The binder covered a surface of a Peptidase S26 domain-containing protein from Pentapetalae that was formed mostly by β-strands, together with adjoining loops and the C-terminal tail. Small aliphatic side chains and exposed backbone groups lay there among acidic and basic residues. All structures and effects on binding described here were computed, and however reasonable they seem, none was measured.

Target sequence: MQVLGPSMLPTLNITGDVVLVEHLSHRIGKLGSGDLVLVRSPLDPNRTLTKRIVAMEGDRVTLSLDPTRSFSSRSLVVPKGHVWIQGDNLYVSRDSRHFGPLPYGLIEGKVFMRVWPPNSFGLLG

Starting antibody Fv: VH: EVQLQQSGADLVKPGASVKLSCTASGFTSNNIDIHWVKQRPEQGLEWIGRILIQYITTKYDPKFQGKATITTDTSSNTAYLQLSSLTSEDTAVYYCASTKKMSQREFAYWGQGTSVTVSS VL: DIQMTQSPASLSASVGETVTITCRASGNIDDDLAWYQQKQGKSPQLLVYSASNLADGVPSRFSGSGSGTQYSLKINSLQPEDFGSYYCQHTYGSTTTFGGGTKLEIK

Modelled complex:
């Protein structure tokens, strides 16, 4: 699978890394915070996204309502049946900060390895 | 070299609060997880909770909800553990620990521990 | 809410002996188990991760084994520096719990 765009920088390159996705861990409930996942976009059902789980159901997320103001923040608890996903590029990523908690059923797999380009071959996490 | 540097020992009164710090250095990425672990004298290890510093997301063991509050200063890669309404049960050494990669779950790095003594 | 039962709670052994410490999980943890050594007055140190993989710098006399709900740490040919406390930890799913610990003392 090829992944494009800046949202996972520096972990994944803009111009398309080829990654391996396994489809078992999300089915057996073995995903956790820190895992890279392939998800169906809640905003565009024809698109998939590669993001990182940064909170599971029951975890607390602290949000800055204005990222330029340190005193303007909110927190929420990730609801049952949902995860909180974010891109590794904090500045250029459309993720749960924009569309809220992601239903678990929209997770399509776990991204675990980069196989292209060859000079970047290796496990991802 | 990855290092977790903790704040110094603290002697506090019952009913007060204390705030401990753990500063991470030497990591190759900003994806730093800090876990807090309690060890009472001559007792085992208890996981308190963790924070993902970059994302400011927290998880607690239910036994420590209401007792422990984990916060961060992302600009200095520092996590804090605040303990409230202190009792003799809170007398312990508190460790911070982290994984090598955020997707791994074993604690490869440990701080030196901070002793907290609650006495009148 | 997987609980870890570690046994024995304490163990006396002589240098050169082989010892085994066990951890039992209340549910399947699918090899998501770590072992730590804590020498007196020191921080814990990772010995084994994923049930059987030695952490960097750990002597080969240490080995982890097991599957499902039953796991063991074996120390062959015990050395003076091996005395201290040992803890297992499950890291299955989104939760984590330590076992109660095993204090290994020199006979």
């Amino acid at each position: 699978m090829q992944v494009l765009g800046p949202s996972m920088l520096p972990t994944l390159n803009i111009t398309g890394d080829v990654v391996l996705v396994e489809h078992l861990s999300h089915r057996i409930g073995k995903l956790g915070s820190g895992d890279l996942v392939l998800v169906r976009s809640p905003l565009d059902p024809n698109r998939t996204l590669t993001k990182r789980i940064v909170a599971m159901e029951g975890d607390r997320v602290t949000l800055s309502l204005d990222p330029t103001r340190s005193f303007s923040s909110r927190s929420l608890v990730v609801p049952k049946g949902h995860v909180w996903i974010q891109g590794d590029n904090l500045y250029v990523s459309r993720d749960s900060r924009h569309f809220g908690p992601l239903p678990y059923g929209l997770i399509e797999g776990k991204v675990f390895m980069r196989v292209w380009p060859p000079n970047s071959f290796g496990l991802l996490g | 070299e990855v290092q977790l540097q903790q704040s110094g020992a603290d002697l506090v009164k019952p009913g007060a609060s204390v705030k401990l710090s753990c500063t991470a250095s030497g990591f190759t990425s900003n994806n730093i997880d800090i876990h807090w672990v309690k060890q009472r004298p001559e007792q085992g290890l208890e996981w308190i909770g963790r924070i993902l510093i970059q994302y400011i997301t927290t998880k607690y063991d239910p036994k420590f909800q209401g007792k422990a509050t984990i916060t961060t200063d992302t600009s200095s890669n520092t996590a804090y553990l605040q303990l409230s309404s202190l009792t003799s049960e809170d007398t312990a050494v508190y460790y911070c620990a982290s994984t090598k990669k955020m997707s791994q779950r074993e604690f490869a790095y440990w701080g030196q521990g901070t002793s907290v003594t609650v006495s009148s | 809410d997987i609980q870890m039962t570690q046994s024995p709670a304490s163990l006396s052994a002589s240098v050169g002996e082989t010892v085994t410490i066990t951890c039992r999980a209340s549910g399947n943890i699918d090899d998501d188990l770590a072992w730590y050594q804590q020498k007196q007055g020191k921080s814990p140190q990772l010995l084994v991760y994923s049930a059987s993989n030695l952490a960097d710098g750990v002597p080969s006399r240490f080995s982890g084994s097991g599957s499902g709900t039953q796991y063991s740490l074996k120390i062959n040919s015990l050395q003076p520096e091996d005395f201290g406390s040992y803890y297992c930890q499950h890291t299955y799913g989104s939760t984590t719990t330590f076992g109660g610990g095993t204090k290994l003392e020199i006979k």

Binder residues carry the prefix H: (heavy chain) or L: (light chain) and are numbered sequentially along each chain; target residues have no prefix. In the starting model, CDR-H2 made backbone hydrogen bonds with Arg60 and Thr62 and gathered H:Leu52, H:Tyr55 and H:Thr57 around Val54. CDR-H3 reached Gly34, Asp35 and Gly125, while aspartates in CDR-L1 paired with Lys30. Each round applied its substitutions to the running best.

In round 1, L:Asp30Pro left predicted affinity essentially unchanged. The aspartate's salt bridge with Lys30 gave way to packing against that lysine and a hydrogen bond to it from the binder's backbone. H:Ser103 also gained a backbone hydrogen bond with Gly125. The new contacts apparently offset the lost charge pair, and the starting design was kept.

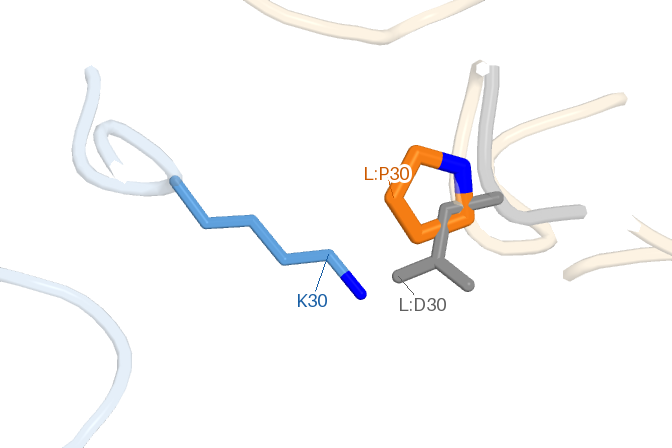
L:Asp30Pro beside Lys30, with the old side chain in gray, the new one in orange and the target in blue. The close-ups each come from a single predicted structure, whose polar contacts are dashed; the text follows the consensus of the predictions, so the two can differ.

Round 2 combined H:Lys59Ser with H:Ser103Lys and ranked worse. In CDR-H2, serine offered Asp59 only a hydrogen bond, where lysine had supplied packing and a salt bridge. In CDR-H3, the new lysine still touched Gly125 and paired with Asp35, but it came close to the like charge of Lys110. H:Gln54 lost its hydrogen bond to the Asp88 backbone, and H:Tyr55 its contact with Leu90. Either substitution could have been responsible, and neither was retained.

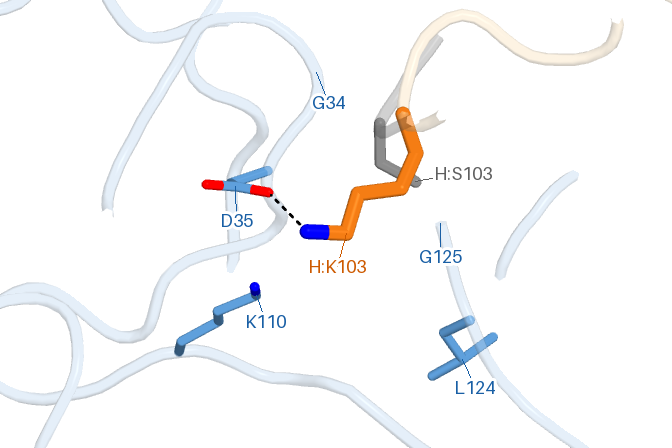
H:Ser103Lys with Gly34, Asp35, Lys110, Leu124 and Gly125.

Round 3 introduced H:Tyr55Asp, H:Ser103Lys and L:Asp32Pro, a set strongly disfavored by the calculation. The variant could not be placed reliably on the target, so only the former contacts offered clues. H:Tyr55 had rested against Val54, Gln86 and Leu90 and hydrogen-bonded to Asp88; an aspartate would remove the ring and bring a negative charge near another. Proline could not maintain the salt bridge from L:Asp32 to Lys30. These possible costs could not be separated from that of replacing H:Ser103 beside Gly125.

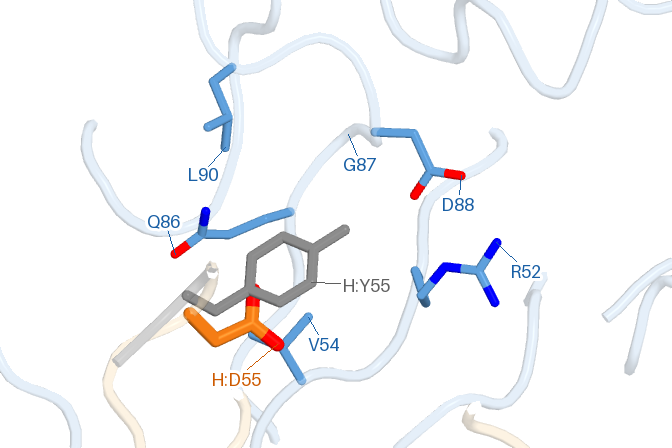
H:Tyr55Asp, laid onto the earlier design's pose, with Arg52, Val54, Gln86, Asp88 and Leu90.

With H:Leu52Phe in round 4, the design ranked about level with the running best. Leucine had touched Val54, whereas the larger ring also reached Ser33 and Gly34, and H:Met102 gained contact with Arg52. The site thus seemed to accept a bigger hydrophobic group without rewarding it. Leucine stayed.

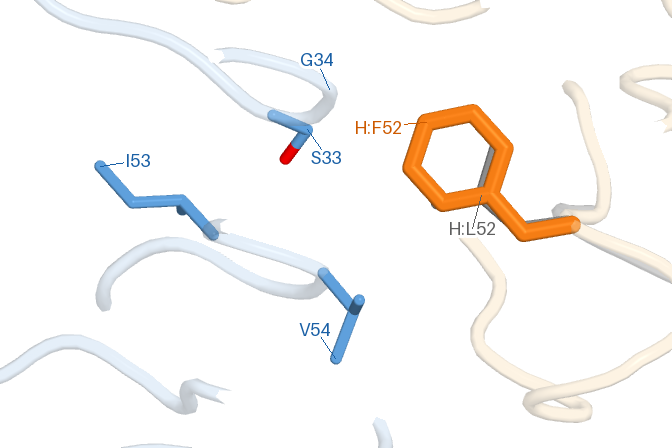
H:Leu52Phe with Ser33, Gly34, Ile53 and Val54.

Round 5 tested H:Ser103Gly alone, and predicted affinity was much lower. Serine had lain against Gly125, while glycine only grazed Ser33 and Gly34. The losses extended to CDR-H2, including the H:Lys59 salt bridge with Asp59, the H:Gln54 hydrogen bond to Asp88 and the H:Tyr55 contact with Leu90. Glycine's backbone freedom may have loosened CDR-H3 and shifted how the whole heavy chain sat.

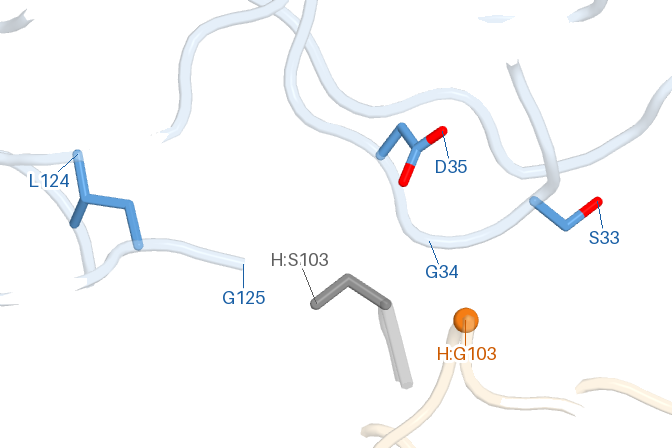
H:Ser103Gly with Ser33, Gly34, Asp35, Leu124 and Gly125.

H:Thr58Arg, in round 6, was expected to hurt binding severely. The threonine had paired backbone to backbone with Arg60, and the variant yielded no dependable arrangement of the complex. A long cationic side chain near Arg60 might have been repelled, or the loss of a β-branched residue might have unsettled this strand-like stretch of CDR-H2.

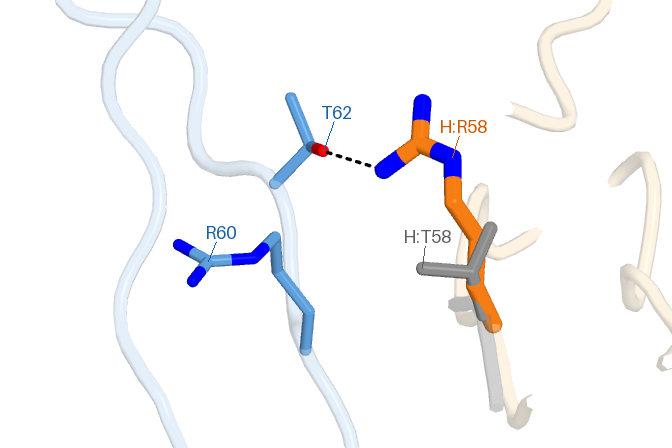
H:Thr58Arg with Arg60 and Thr62.

Round 7 brought together H:Arg105Tyr, L:Asp30Ser and L:Asp32Glu, and the variant ranked far worse. Its position on the target was too uncertain for contacts to be read. The original residues had all formed salt bridges, H:Arg105 with Asp35 and the aspartates with Lys30. Tyrosine and serine removed charges, and glutamate changed the reach of the one that remained, so poorer electrostatic matching was a plausible collective cause.

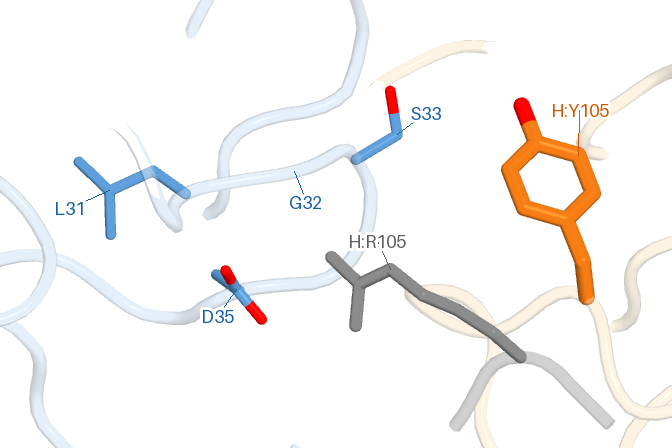
H:Arg105Tyr with Leu31, Gly32, Ser33 and Asp35.

In round 8, H:Tyr55Lys with H:Arg105Tyr gave a far lower predicted affinity. Again, no trustworthy binding geometry emerged. The pair replaced the ring over Val54 and Leu90 with a flexible charged chain and removed the partner of Asp35. As in rounds 3 and 7, neither position was tested in isolation. The starting design remained the running best.

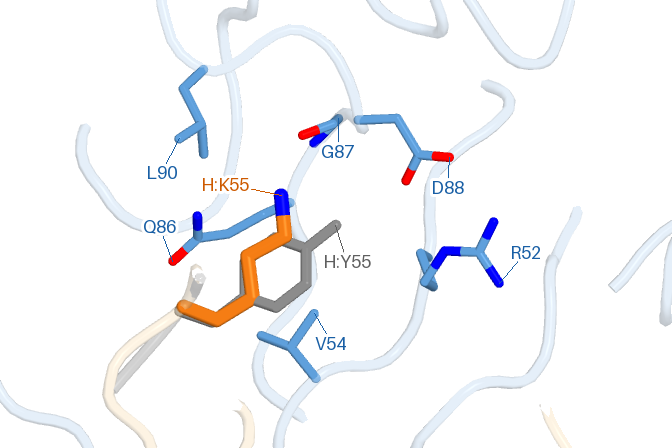
H:Tyr55Lys, laid onto the earlier design's pose, with Arg52, Val54, Gln86, Asp88 and Leu90.

Round 9 tested H:Arg50Phe, which was favored by the calculation and carried forward. This CDR-H2 arginine had hydrogen-bonded to Ser33 and formed a salt bridge with Asp59. Phenylalanine simply leaned on Ser33, while L:Ser94 in CDR-L3 gained contact with Met56. Polar contacts must repay the cost of shedding water, and those of arginine may have yielded little in this setting, although the contacts alone did not explain the gain.

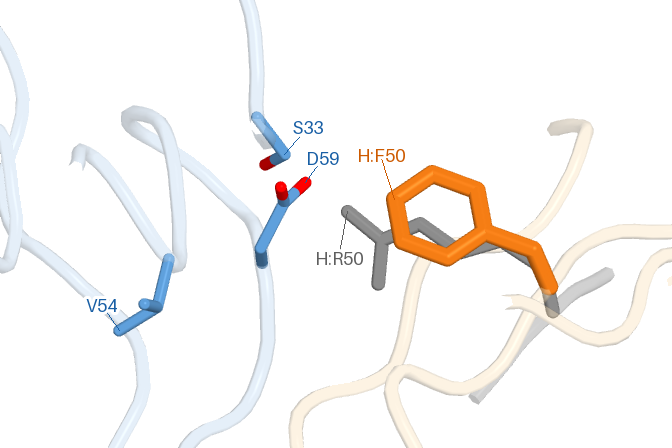
H:Arg50Phe with Ser33, Val54 and Asp59.

H:Leu52Lys followed in round 10 and ranked far worse than the new running best. Lysine still touched Val54 and also reached Ser33, but H:Phe50 lost contact with Ser33 and H:Met102 with Gly34. Since phenylalanine had been tolerated here in round 4, the likelier problem was a charge in a hydrophobic setting rather than added size.

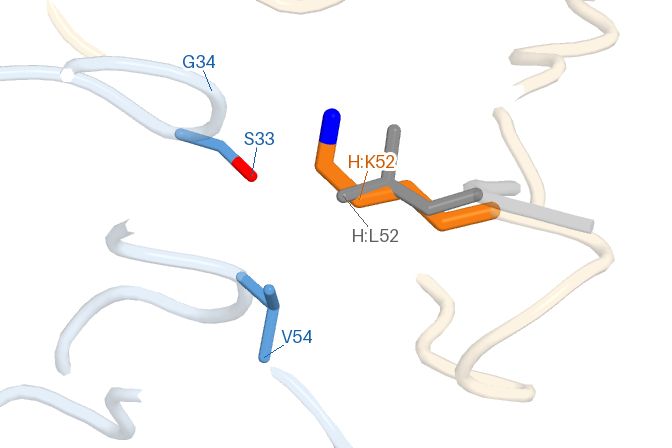
H:Leu52Lys with Ser33, Gly34 and Val54.

Round 11 combined H:Gln104Asp, L:Asp30Tyr and L:Ser94Asn, and predicted affinity was higher. L:Asn94 kept the Met56 contact that serine had made, touched Gly32, and hydrogen-bonded to Asp59 and the Ser33 backbone, as suits an amide able both to donate and to accept. L:Tyr30 exchanged the Lys30 salt bridge for packing against Ile28 and Lys30, with a hydrogen bond from its backbone to the lysine. H:Gln104 had only brushed Leu123, and the aspartate made no lasting contact.

Elsewhere, H:Arg105 gained a hydrogen bond to the Lys30 backbone and L:Tyr92 met Gly29, while H:Lys101 lost a hydrogen bond to the Leu123 backbone. The contacts pointed toward the light chain, but no substitution could be credited individually. All three entered the running best.

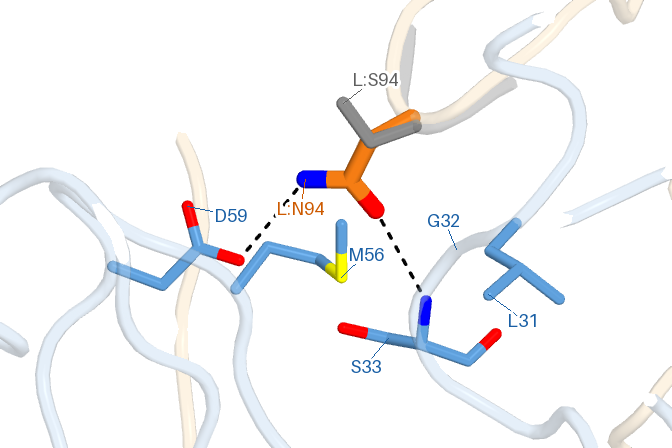
L:Ser94Asn with Leu31, Gly32, Ser33, Met56 and Asp59.

In round 12, the calculation disfavored H:Thr58Ile. The backbone hydrogen bond with Arg60 survived, yet H:Thr57 lost contact with Val61 and H:Phe50 with Ser33. Isoleucine is also β-branched, so branching alone was evidently insufficient. Taken with round 6, this suggested that threonine's small size or hydroxyl helped to seat the segment, and it was retained.

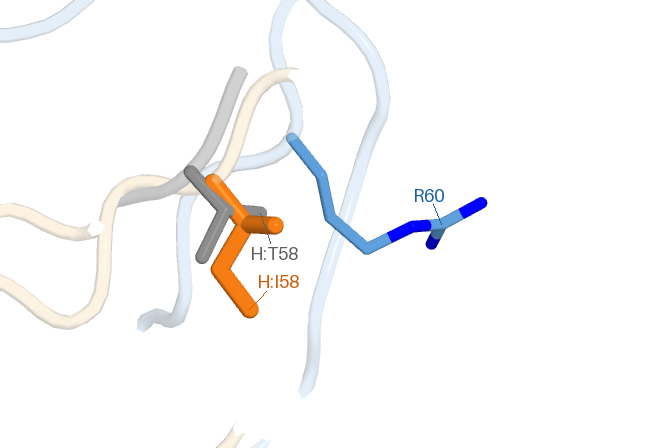
H:Thr58Ile with Arg60.

Round 13 joined H:Thr57Val to the reversions L:Tyr30Asp and L:Asn94Ser, a combination expected to hurt binding. Valine preserved the packing against Val54, Ala55 and Val61 and added Asp59, but lacked the hydroxyl that had bonded to the Val54 backbone. L:Asp30 recovered its salt bridge at the expense of the tyrosine's packing, and L:Ser94 held none of the asparagine's contacts. H:Arg105 lost its polar links to Lys30 and Asp35, and H:Phe50 parted from Ser33. New CDR-H3 packing against Gly32, Gly34 and Val54 apparently did not compensate, and the set was discarded.

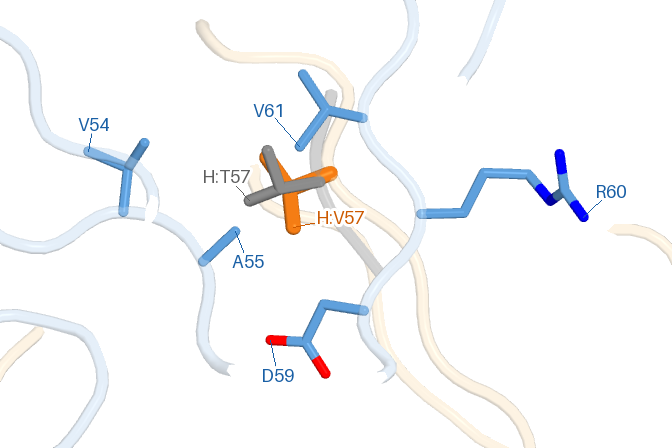
H:Thr57Val with Val54, Ala55, Asp59, Arg60 and Val61.

Round 14 paired the reversion H:Phe50Arg with H:Tyr55Phe; the variant ranked better and became the running best. In place of the ring's contact with Ser33, arginine restored its hydrogen bond to that residue and its salt bridge with Asp59. L:Asn94 gained a further hydrogen bond to Ser33. H:Phe55 gave up the hydrogen bond to Asp88, kept Val54, Gln86 and Leu90, and also lay against Arg52. Because removing the arginine had been favored in round 9, either H:Phe55 outweighed a cost of restoring it, or arginine fitted better in the altered surroundings, perhaps alongside L:Asn94. The paired change could not distinguish these readings.

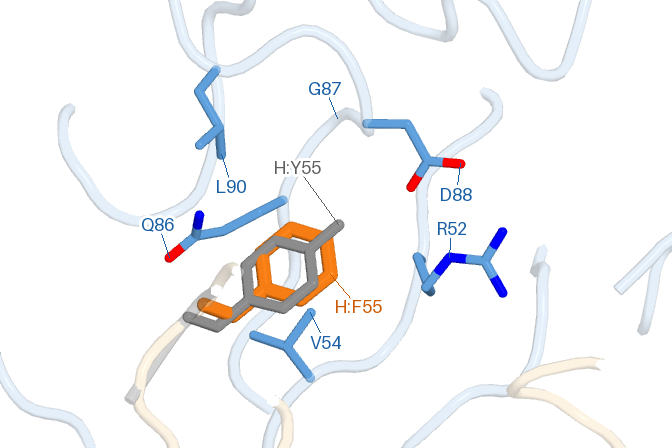
H:Tyr55Phe with Arg52, Val54, Gln86, Asp88 and Leu90.

The design from round 14 was the best overall and ranked far better than the start, from which it differed by H:Tyr55Phe, H:Gln104Asp, L:Asp30Tyr and L:Ser94Asn. Its interface was modelled with confidence.

Final sequence: VH: EVQLQQSGADLVKPGASVKLSCTASGFTSNNIDIHWVKQRPEQGLEWIGRILIQFITTKYDPKFQGKATITTDTSSNTAYLQLSSLTSEDTAVYYCASTKKMSDREFAYWGQGTSVTVSS VL: DIQMTQSPASLSASVGETVTITCRASGNIYDDLAWYQQKQGKSPQLLVYSASNLADGVPSRFSGSGSGTQYSLKINSLQPEDFGSYYCQHTYGNTTTFGGGTKLEIK

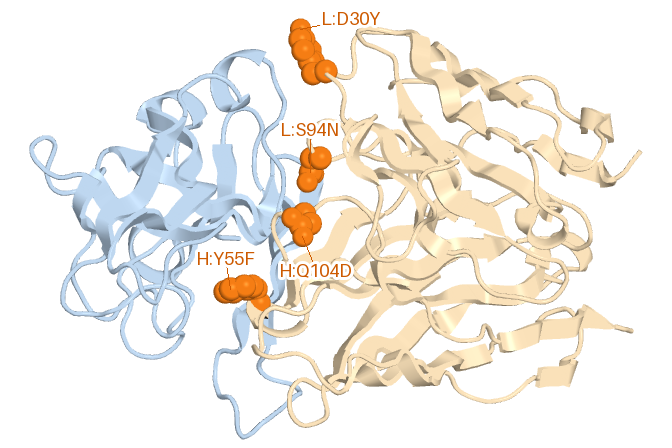
The final complex, with the target in pale blue, the binder in pale orange and the side chains that differ from the start as orange spheres.

Overall, the predictions favored a binder anchored by CDR-H2, with the backbones of H:Ile56 and H:Thr58 paired to Thr62 and Arg60. Around Val54, the preferred designs had a hydrophobic residue at H:52, an aromatic ring at H:55 with no need for a hydroxyl, and threonine at H:57. They kept H:Ser103 near the target's C-terminus and matched Asp59 with H:Lys59, Asp35 with H:Arg105 and Lys30 with L:Asp32. Tyrosine at L:30 and asparagine at L:94 were favored as part of a group, while H:50 accommodated phenylalanine or arginine depending on the accompanying residues. The clearest changes to avoid were lysine at H:52, glycine at H:103, and arginine or isoleucine at H:58. Charged residues at H:55, lysine at H:103 and loss of the charge at H:59 or H:105 were also disfavored, though they were tested only in combination.